Mutating a minibinder against a Pseudomonas DUF3861 protein

The starting design was a helical minibinder of 79 residues, modelled with its first and fourth helices and a loop lying against a DUF3861 domain-containing protein from Pseudomonas.

Target sequence: MKANHYQISIQPLDEQSEGAPPALQFEFVNHDDLLHIVELLQAGLSYAPASTAALAIGVKLFSAVMLANRYDPLFADIDPAMRAFIRKLKQRVSAVSLTSGATQP

Starting binder sequence: SVEEEILDHILEYQFSLFSEEQMKKLAEKFAKLIKKIKNKKIKKLVKKAIKLAKAGKEEELDDIAEEAYEAVKEAIEQQ

This is the structural model for those sequences.
């Protein structure tokens, strides 16, 4: 089973942080190609590219935590909503892939 | 339990965002578990999911995965 390894870093962009190490840094391991997912969502959604990247990354980070803690009552109400949301994202991206290469049927 | 393993794989698939590779992984994981499944409803759904995943029928697989999720969740709650 292949897994992709990522480093997630948050760097404040004020003058005191310039050149400094990231304020927060951690490893994220996921089976999905996150950069490809960002590209697909940017092609399939009408949001600003940075907002879409944030959405893609945020969904994957949140989902990883929720799956690792699937029996925690904290996630009980959001679980079905997140599953439905992700399915809708998949459907929207699939529709764009079918129409982006030629005349729309 | 086998039901918890099935649930893990369903959830991993449902939270994947886009991959024919993820459908193949689901089929492979389910195929390794199928002989351990005693619940007839769950076994039927798992067999159907394997077939749909191998056929690349994502919309139908997503429908079956949700049915399997509900059946497996109910079985776990009764344990």
């Amino acid at each position: 089973m292949k897994a992709n390894h990522y480093q997630i870093s948050i760097q404040p962009l004020d003058e005191q942080s310039e050149g400094a190490p990231p304020a927060l840094q951690f490893e994220f391991v996921n089976h999905d190609d996150l950069l490809h997912i960002v590209e697909l969502l940017q092609a399939g959604l009408s949001y600003a590219p940075a907002s879409t990247a944030a959405l893609a990354i945020g969904v994957k980070l949140f989902s990883a935590v929720m799956l690792a803690n699937r029996y925690d009552p904290l996630f009980a109400d959001i679980d079905p909503a997140m599953r439905a949301f992700i399915r809708k994202l998949k459907q929207r991206v699939s529709a764009v892939s079918l129409t982006s290469g030629a005349t729309q049927p | 339990s086998v039901e918890e393993e099935i649930l893990d794989h369903i959830l991993e698939y449902q939270f994947s965002l886009f991959s024919e590779e993820q459908m193949k992984k689901l089929a492979e994981k389910f195929a390794k578990l199928i002989k351990k499944i005693k619940n007839k409803k769950i076994k039927k759904l798992v067999k159907k999911a394997i077939k749909l995943a191998k056929a690349g029928k994502e919309e139908e697989l997503d429908d079956i995965a949700e049915e399997a999720y509900e059946a497996v969740k109910e079985a776990i709650e009764q344990q």

Binder F15, in helix 1, sat among target S63, M66, L67, M82, R83 and I86. In the following loop, binder L17 and F18 covered a hydrophobic patch around target I37, while acidic residues on helix 4 faced target R83, R87 and K90. All structures and binding effects described here were computed, and none was measured. Each mutant was compared with its parent, the best design up to that point.

The first mutant, D8E, lengthened a helix 1 aspartate that formed a salt bridge with target R70. Predicted affinity was essentially unchanged, and the parent stayed. The glutamate found no steady partner, suggesting that this bridge contributed little.

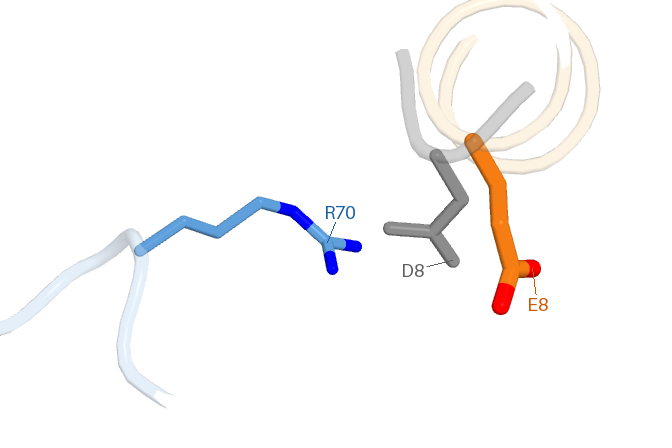
D8E beside target R70, with the old side chain in gray, the new one in orange and target residues in blue. The close-ups each come from a single predicted structure, whose polar contacts are dashed; only those that persist from model to model count as bonds in the text.

K29L replaced a helix 2 lysine that only grazed target M1. The mutant was level with the parent by the score and was set aside. Leucine made no lasting contact, so there was probably little to gain or lose.

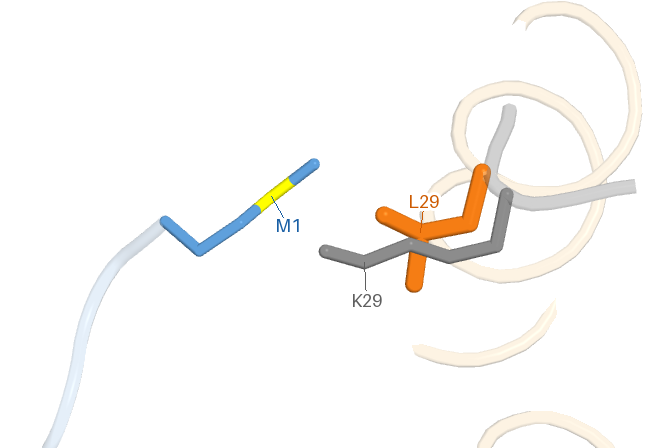
K29L near target M1.

E4R+E59L changed a helix 1 glutamate that brushed target R70 and Y71, and a helix 4 glutamate that salt-bridged to R87 and hydrogen-bonded to Q91. Predicted affinity increased, and this mutant became the parent. R4 hardly reached Y71, but L59 lay against target K90 and Q91, and binder D8 gained a hydrogen bond to Y71. Leucine may suit the aliphatic stems of those long side chains, although neither mutation was tested alone.

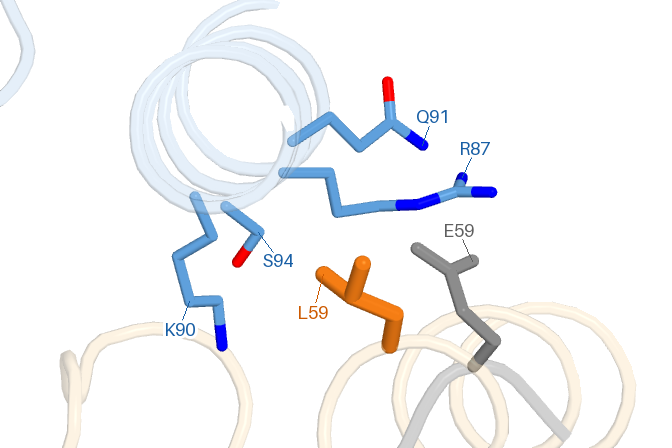
E59L with target R87, K90, Q91 and S94.

F15R+L59K put positive charges in place of the phenylalanine nestled by target M66, L67 and I86 and the leucine resting on K90 and Q91. The pair was predicted to weaken binding greatly and was dropped. The complex could not be modelled reliably, so its contacts are unknown. Burying a charge at 15 and placing another near target K90 could both be costly.

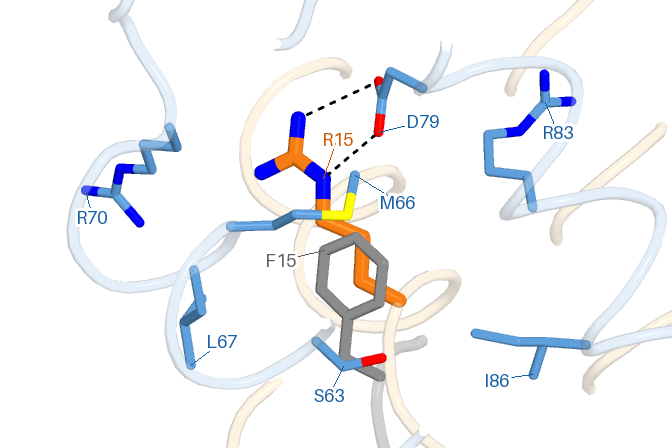
F15R with target S63, M66, L67, R70, D79, R83 and I86.

L11Q+K25Y altered a helix 1 leucine touching target R70 and a helix 2 lysine touching M1. The mutant was superior by the score and replaced the parent. Q11 hydrogen-bonded to target R70 and D79, while Y25 kept the M1 contact. An amide can both donate and accept hydrogen bonds, which plausibly suits these oppositely charged neighbours, though the tyrosine may share the credit.

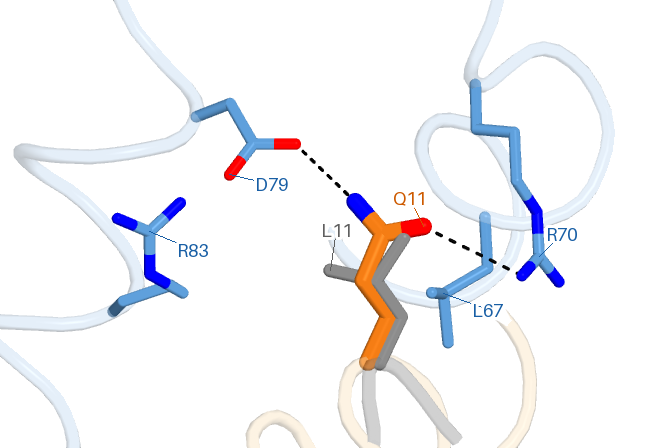
L11Q with target L67, R70, D79 and R83.

In R4L+D8K, the outgoing arginine hydrogen-bonded to target Y71, and the outgoing aspartate engaged both R70 and Y71. Predicted affinity held steady, and the parent was retained. L4 and K8 made only glancing contacts. As with D8E, losing the R70 bridge seemed to cost little, perhaps because it was exposed to solvent.

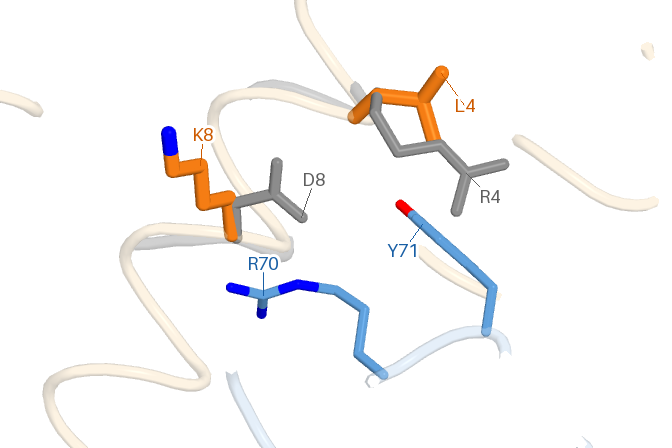
R4L and D8K with target R70 and Y71.

Q22Y exchanged a helix 2 glutamine that by then rested against target M1. This was predicted to strengthen binding and was carried forward. The tyrosine touched both M1 and H31, probably because its ring offered a broader surface. Elsewhere, binder E12 gained a salt bridge with target R70, and binder S16 a hydrogen bond to D32.

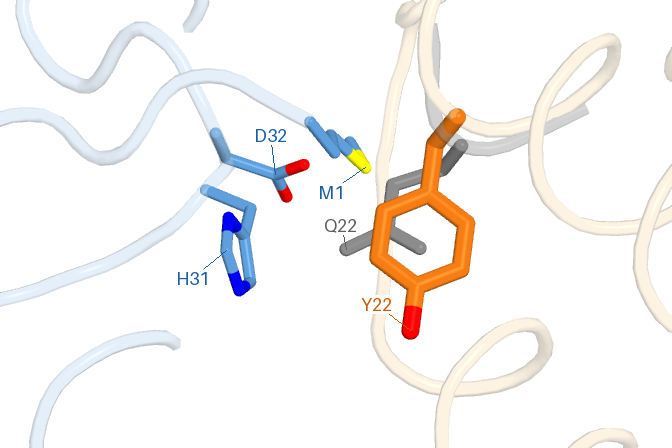
Q22Y with target M1, H31 and D32.

E21W+E66Y replaced a helix 2 glutamate that skimmed target M1 and a helix 4 glutamate that salt-bridged to R83 and touched R87. Predicted affinity decreased, so neither mutation was kept. W21 reached target K2 and H31, but binder Y22 lost M1. Y66 still touched R87 but gave up the R83 bridge. Either the lost ion pair or the rearrangement near helix 2 could be responsible.

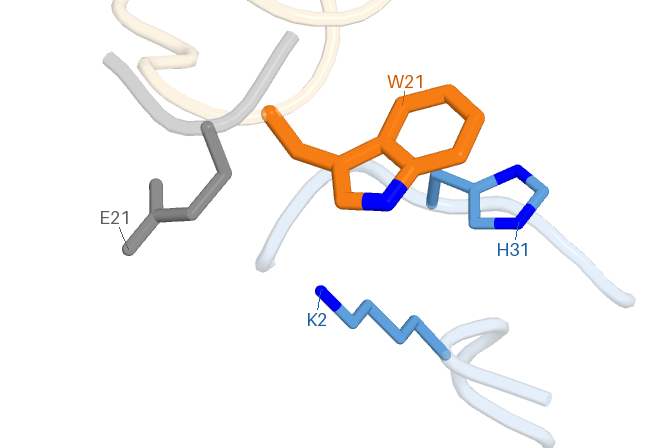
E21W with target K2 and H31.

Q11R+F15Y+E58P changed the glutamine against target R70, the phenylalanine in the hydrophobic pocket and a helix 4 glutamate paired with K90. By the score this mutant was far inferior, and it was discarded. R11 formed a salt bridge with target D79, and Y15 kept the pocket contacts while hydrogen-bonding to D79 as well. P58 lost K90. Proline may have disturbed the helix, or the hydroxyl may have been costly to bury, but the effects could not be separated.

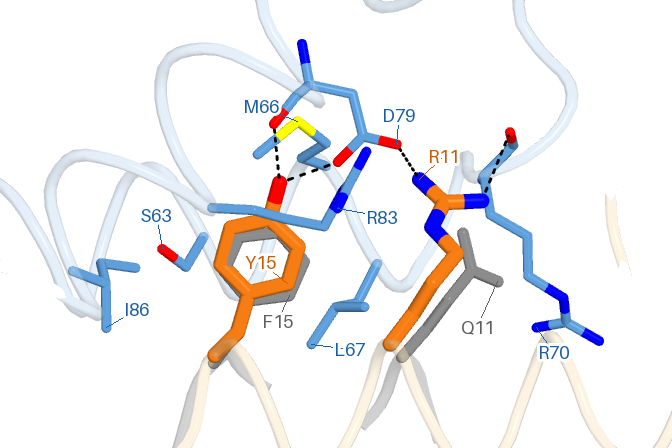
F15Y and Q11R with target S63, M66, L67, R70, D79, R83 and I86.

L17Y+E66I substituted the loop leucine lying among target I37, K60, I86 and K90, along with the glutamate bridging to R83. Predicted affinity decreased sharply, and the parent remained. Y17 added target V59 but lost the backbone hydrogen bond to D32, hinting that its ring displaced the loop. I66 touched only R87, and binder E70 also lost its bridge to R83, leaving that arginine less well compensated.

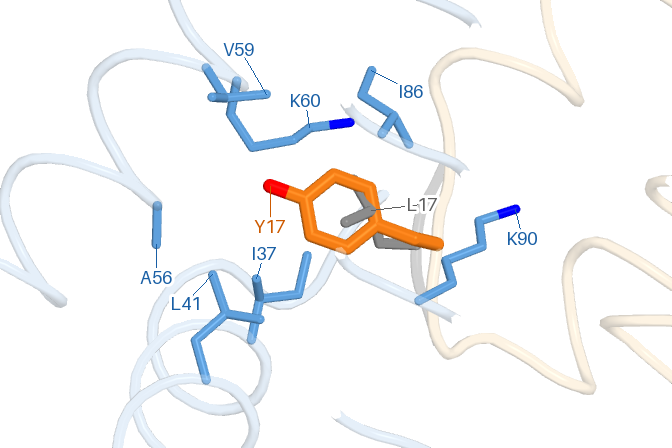
L17Y with target I37, L41, A56, V59, K60, I86 and K90.

R4K+Q11R+Y69F changed an arginine just reaching target Y71, the glutamine against R70 and a helix 4 tyrosine hydrogen-bonded to R83. The combination was predicted to weaken binding and was not adopted. K4 had no steady partner, and F69 touched R83 without the hydrogen bond. R11 touched L67 and again bridged to D79. Both mutants carrying Q11R had lost ground, possibly through repulsion from target R70 and R83, but each had other mutations too.

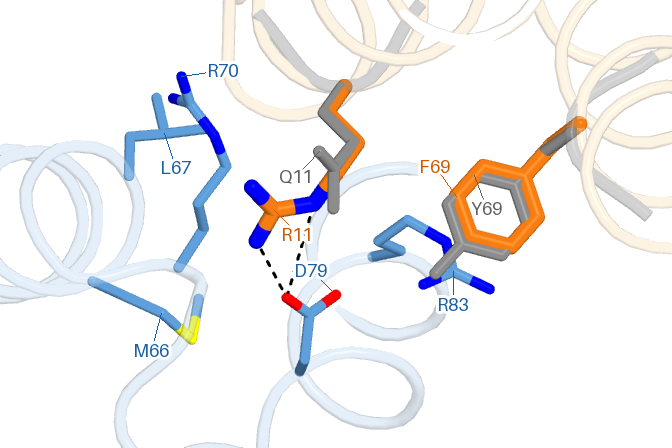
Q11R and Y69F with target M66, L67, R70, D79 and R83.

L7Q+F15L+L17M combined a change at a helix 1 leucine that had no steady target contact with changes to the pocket phenylalanine and the loop leucine beside target I37 and I86. Predicted affinity increased, making this the new parent. Q7 stayed clear of the target, L15 kept the pocket contacts except M82, and M17 retained the leucine's partners, including the backbone bond to D32. Binder Q14 gained a hydrogen bond to target R83, and binder F18 a contact with I37. Smaller or more flexible hydrophobic side chains may have let this segment settle better, though no mutation was isolated.

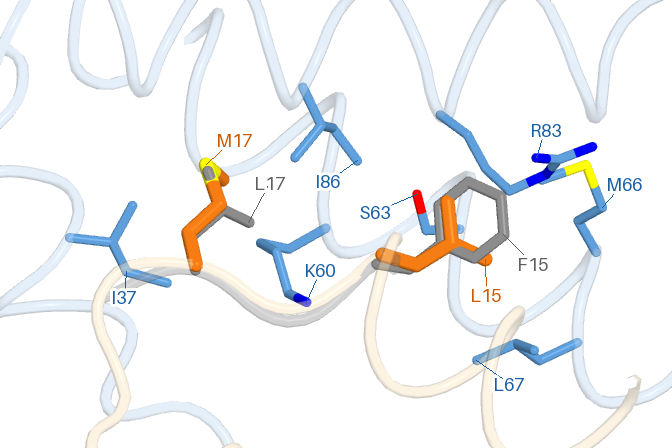
F15L and L17M with target I37, K60, S63, M66, L67, R83 and I86.

D63E extended a helix 4 aspartate that salt-bridged to target R87. The score did not distinguish it from the parent, which was kept. E63 lacked a steady contact, so this bridge too appeared dispensable.

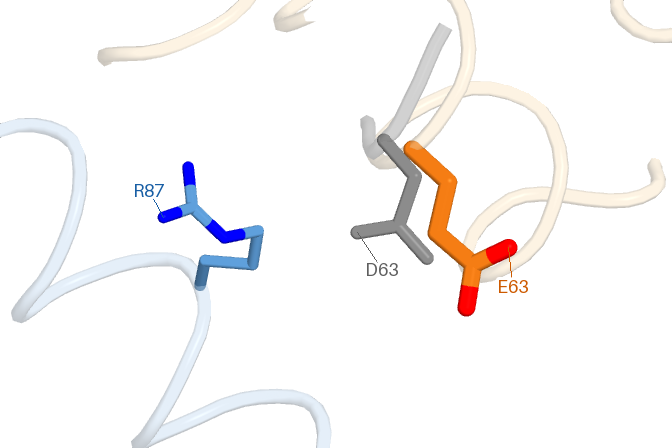
D63E beside target R87.

E21K+K54R reversed the charge of a glutamate on the fringe of target M1 and K2, and swapped a helix 3 lysine lying away from the interface. Predicted affinity hardly moved, and the mutations were left behind. K21 rested on M1 and R54 made no steady contact, suggesting that charge at 21 mattered little.

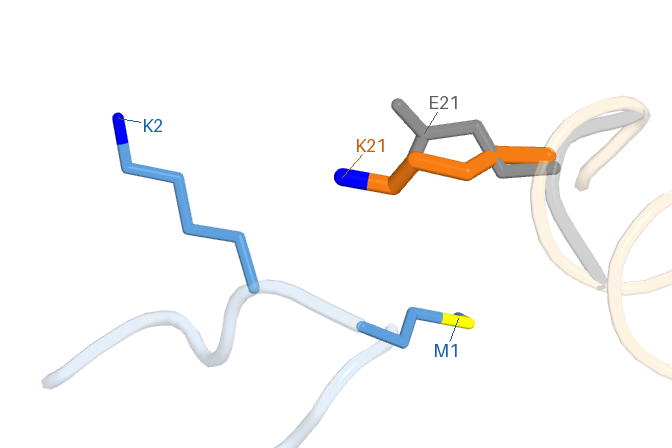
E21K with target M1 and K2.

E21K+N39S paired the same reversal with a change to a loop asparagine that had no regular partner on the target. Again the mutant tied with the parent by the score and was passed over. K21 only brushed M1, and S39 stayed off the interface, consistent with both being peripheral.

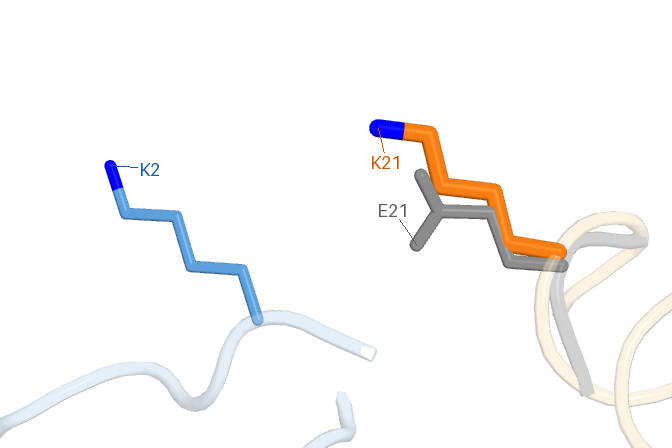
E21K near target K2.

E12Q+D63E neutralized a helix 1 glutamate lying against target L67 and lengthened the aspartate paired with R87. This mutant was inferior by the score, so the parent stood. Q12 still touched L67, E63 lost its bridge, and binder S16 lost its backbone bond to target K90. Since D63E alone had been neutral, suspicion falls on E12Q or the combination. A negative charge near target R70 may help, although the direct contacts at 12 did not explain the decline.

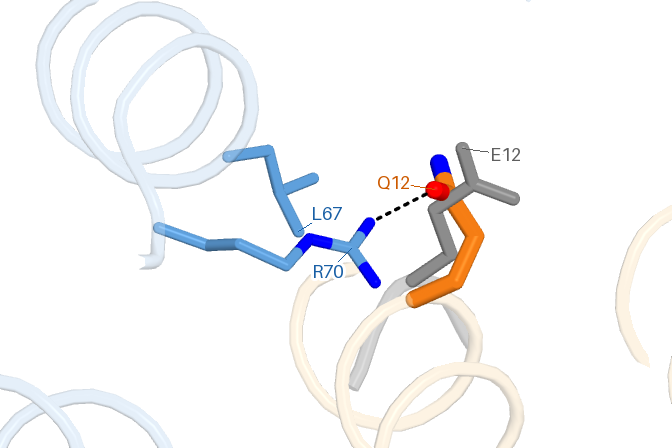
E12Q with target L67 and R70.

N39S was also tested alone, replacing the loop asparagine that sat apart from the target. No appreciable change in binding was predicted, and it was not retained. The serine was likewise too distant to make contact.

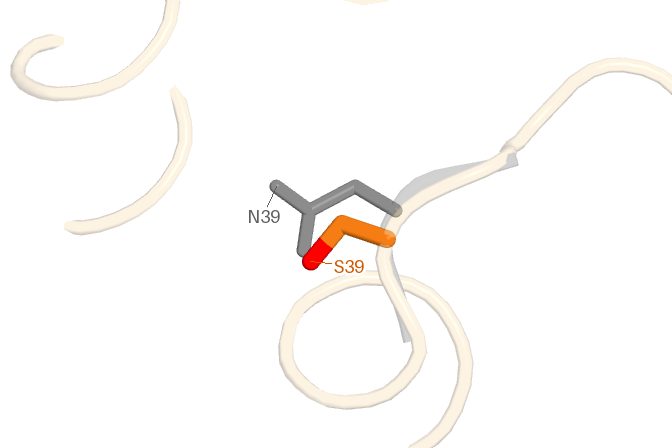
N39S, with no target residue close enough to be drawn.

The best design was therefore the parent established by L7Q+F15L+L17M, carrying E4R+L7Q+L11Q+F15L+L17M+Q22Y+K25Y+E59L relative to the start. It was far superior to the starting design by the score, and its interface was predicted with confidence.

Final binder sequence: SVEREIQDHIQEYQLSMFSEEYMKYLAEKFAKLIKKIKNKKIKKLVKKAIKLAKAGKELELDDIAEEAYEAVKEAIEQQ

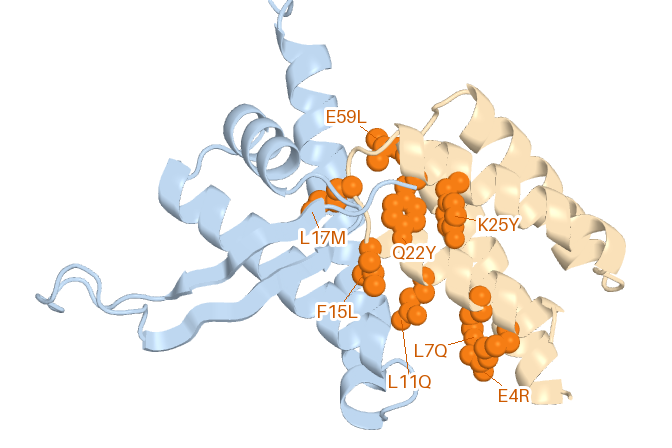
The whole final complex, with the target in pale blue, the binder in pale orange and side chains that differ from the start as orange spheres.

For this target, the predictions favor a hydrophobic centre at binder positions 15, 17 and 18: leucine against target M66, L67 and I86, methionine between I37 and I86, and the never-varied phenylalanine over L40, L41 and V93. Around it they favor glutamine at 11 between target R70 and D79, tyrosine at 22 by M1, and leucine at 59 against K90 and Q91. Glutamate appears worth keeping at 12, as do the acidic residues at 58, 62 and 66 facing target K90 and R83. Binder positions 4, 8, 21, 29, 39, 54 and 63 tolerated at least some substitutions.

The predictions argue against arginine at 11 or 15, tyrosine at 15 or 17, lysine at 59, proline at 58 and loss of the acid at 66. Each warning comes from combined mutations, so the individual blame remains uncertain.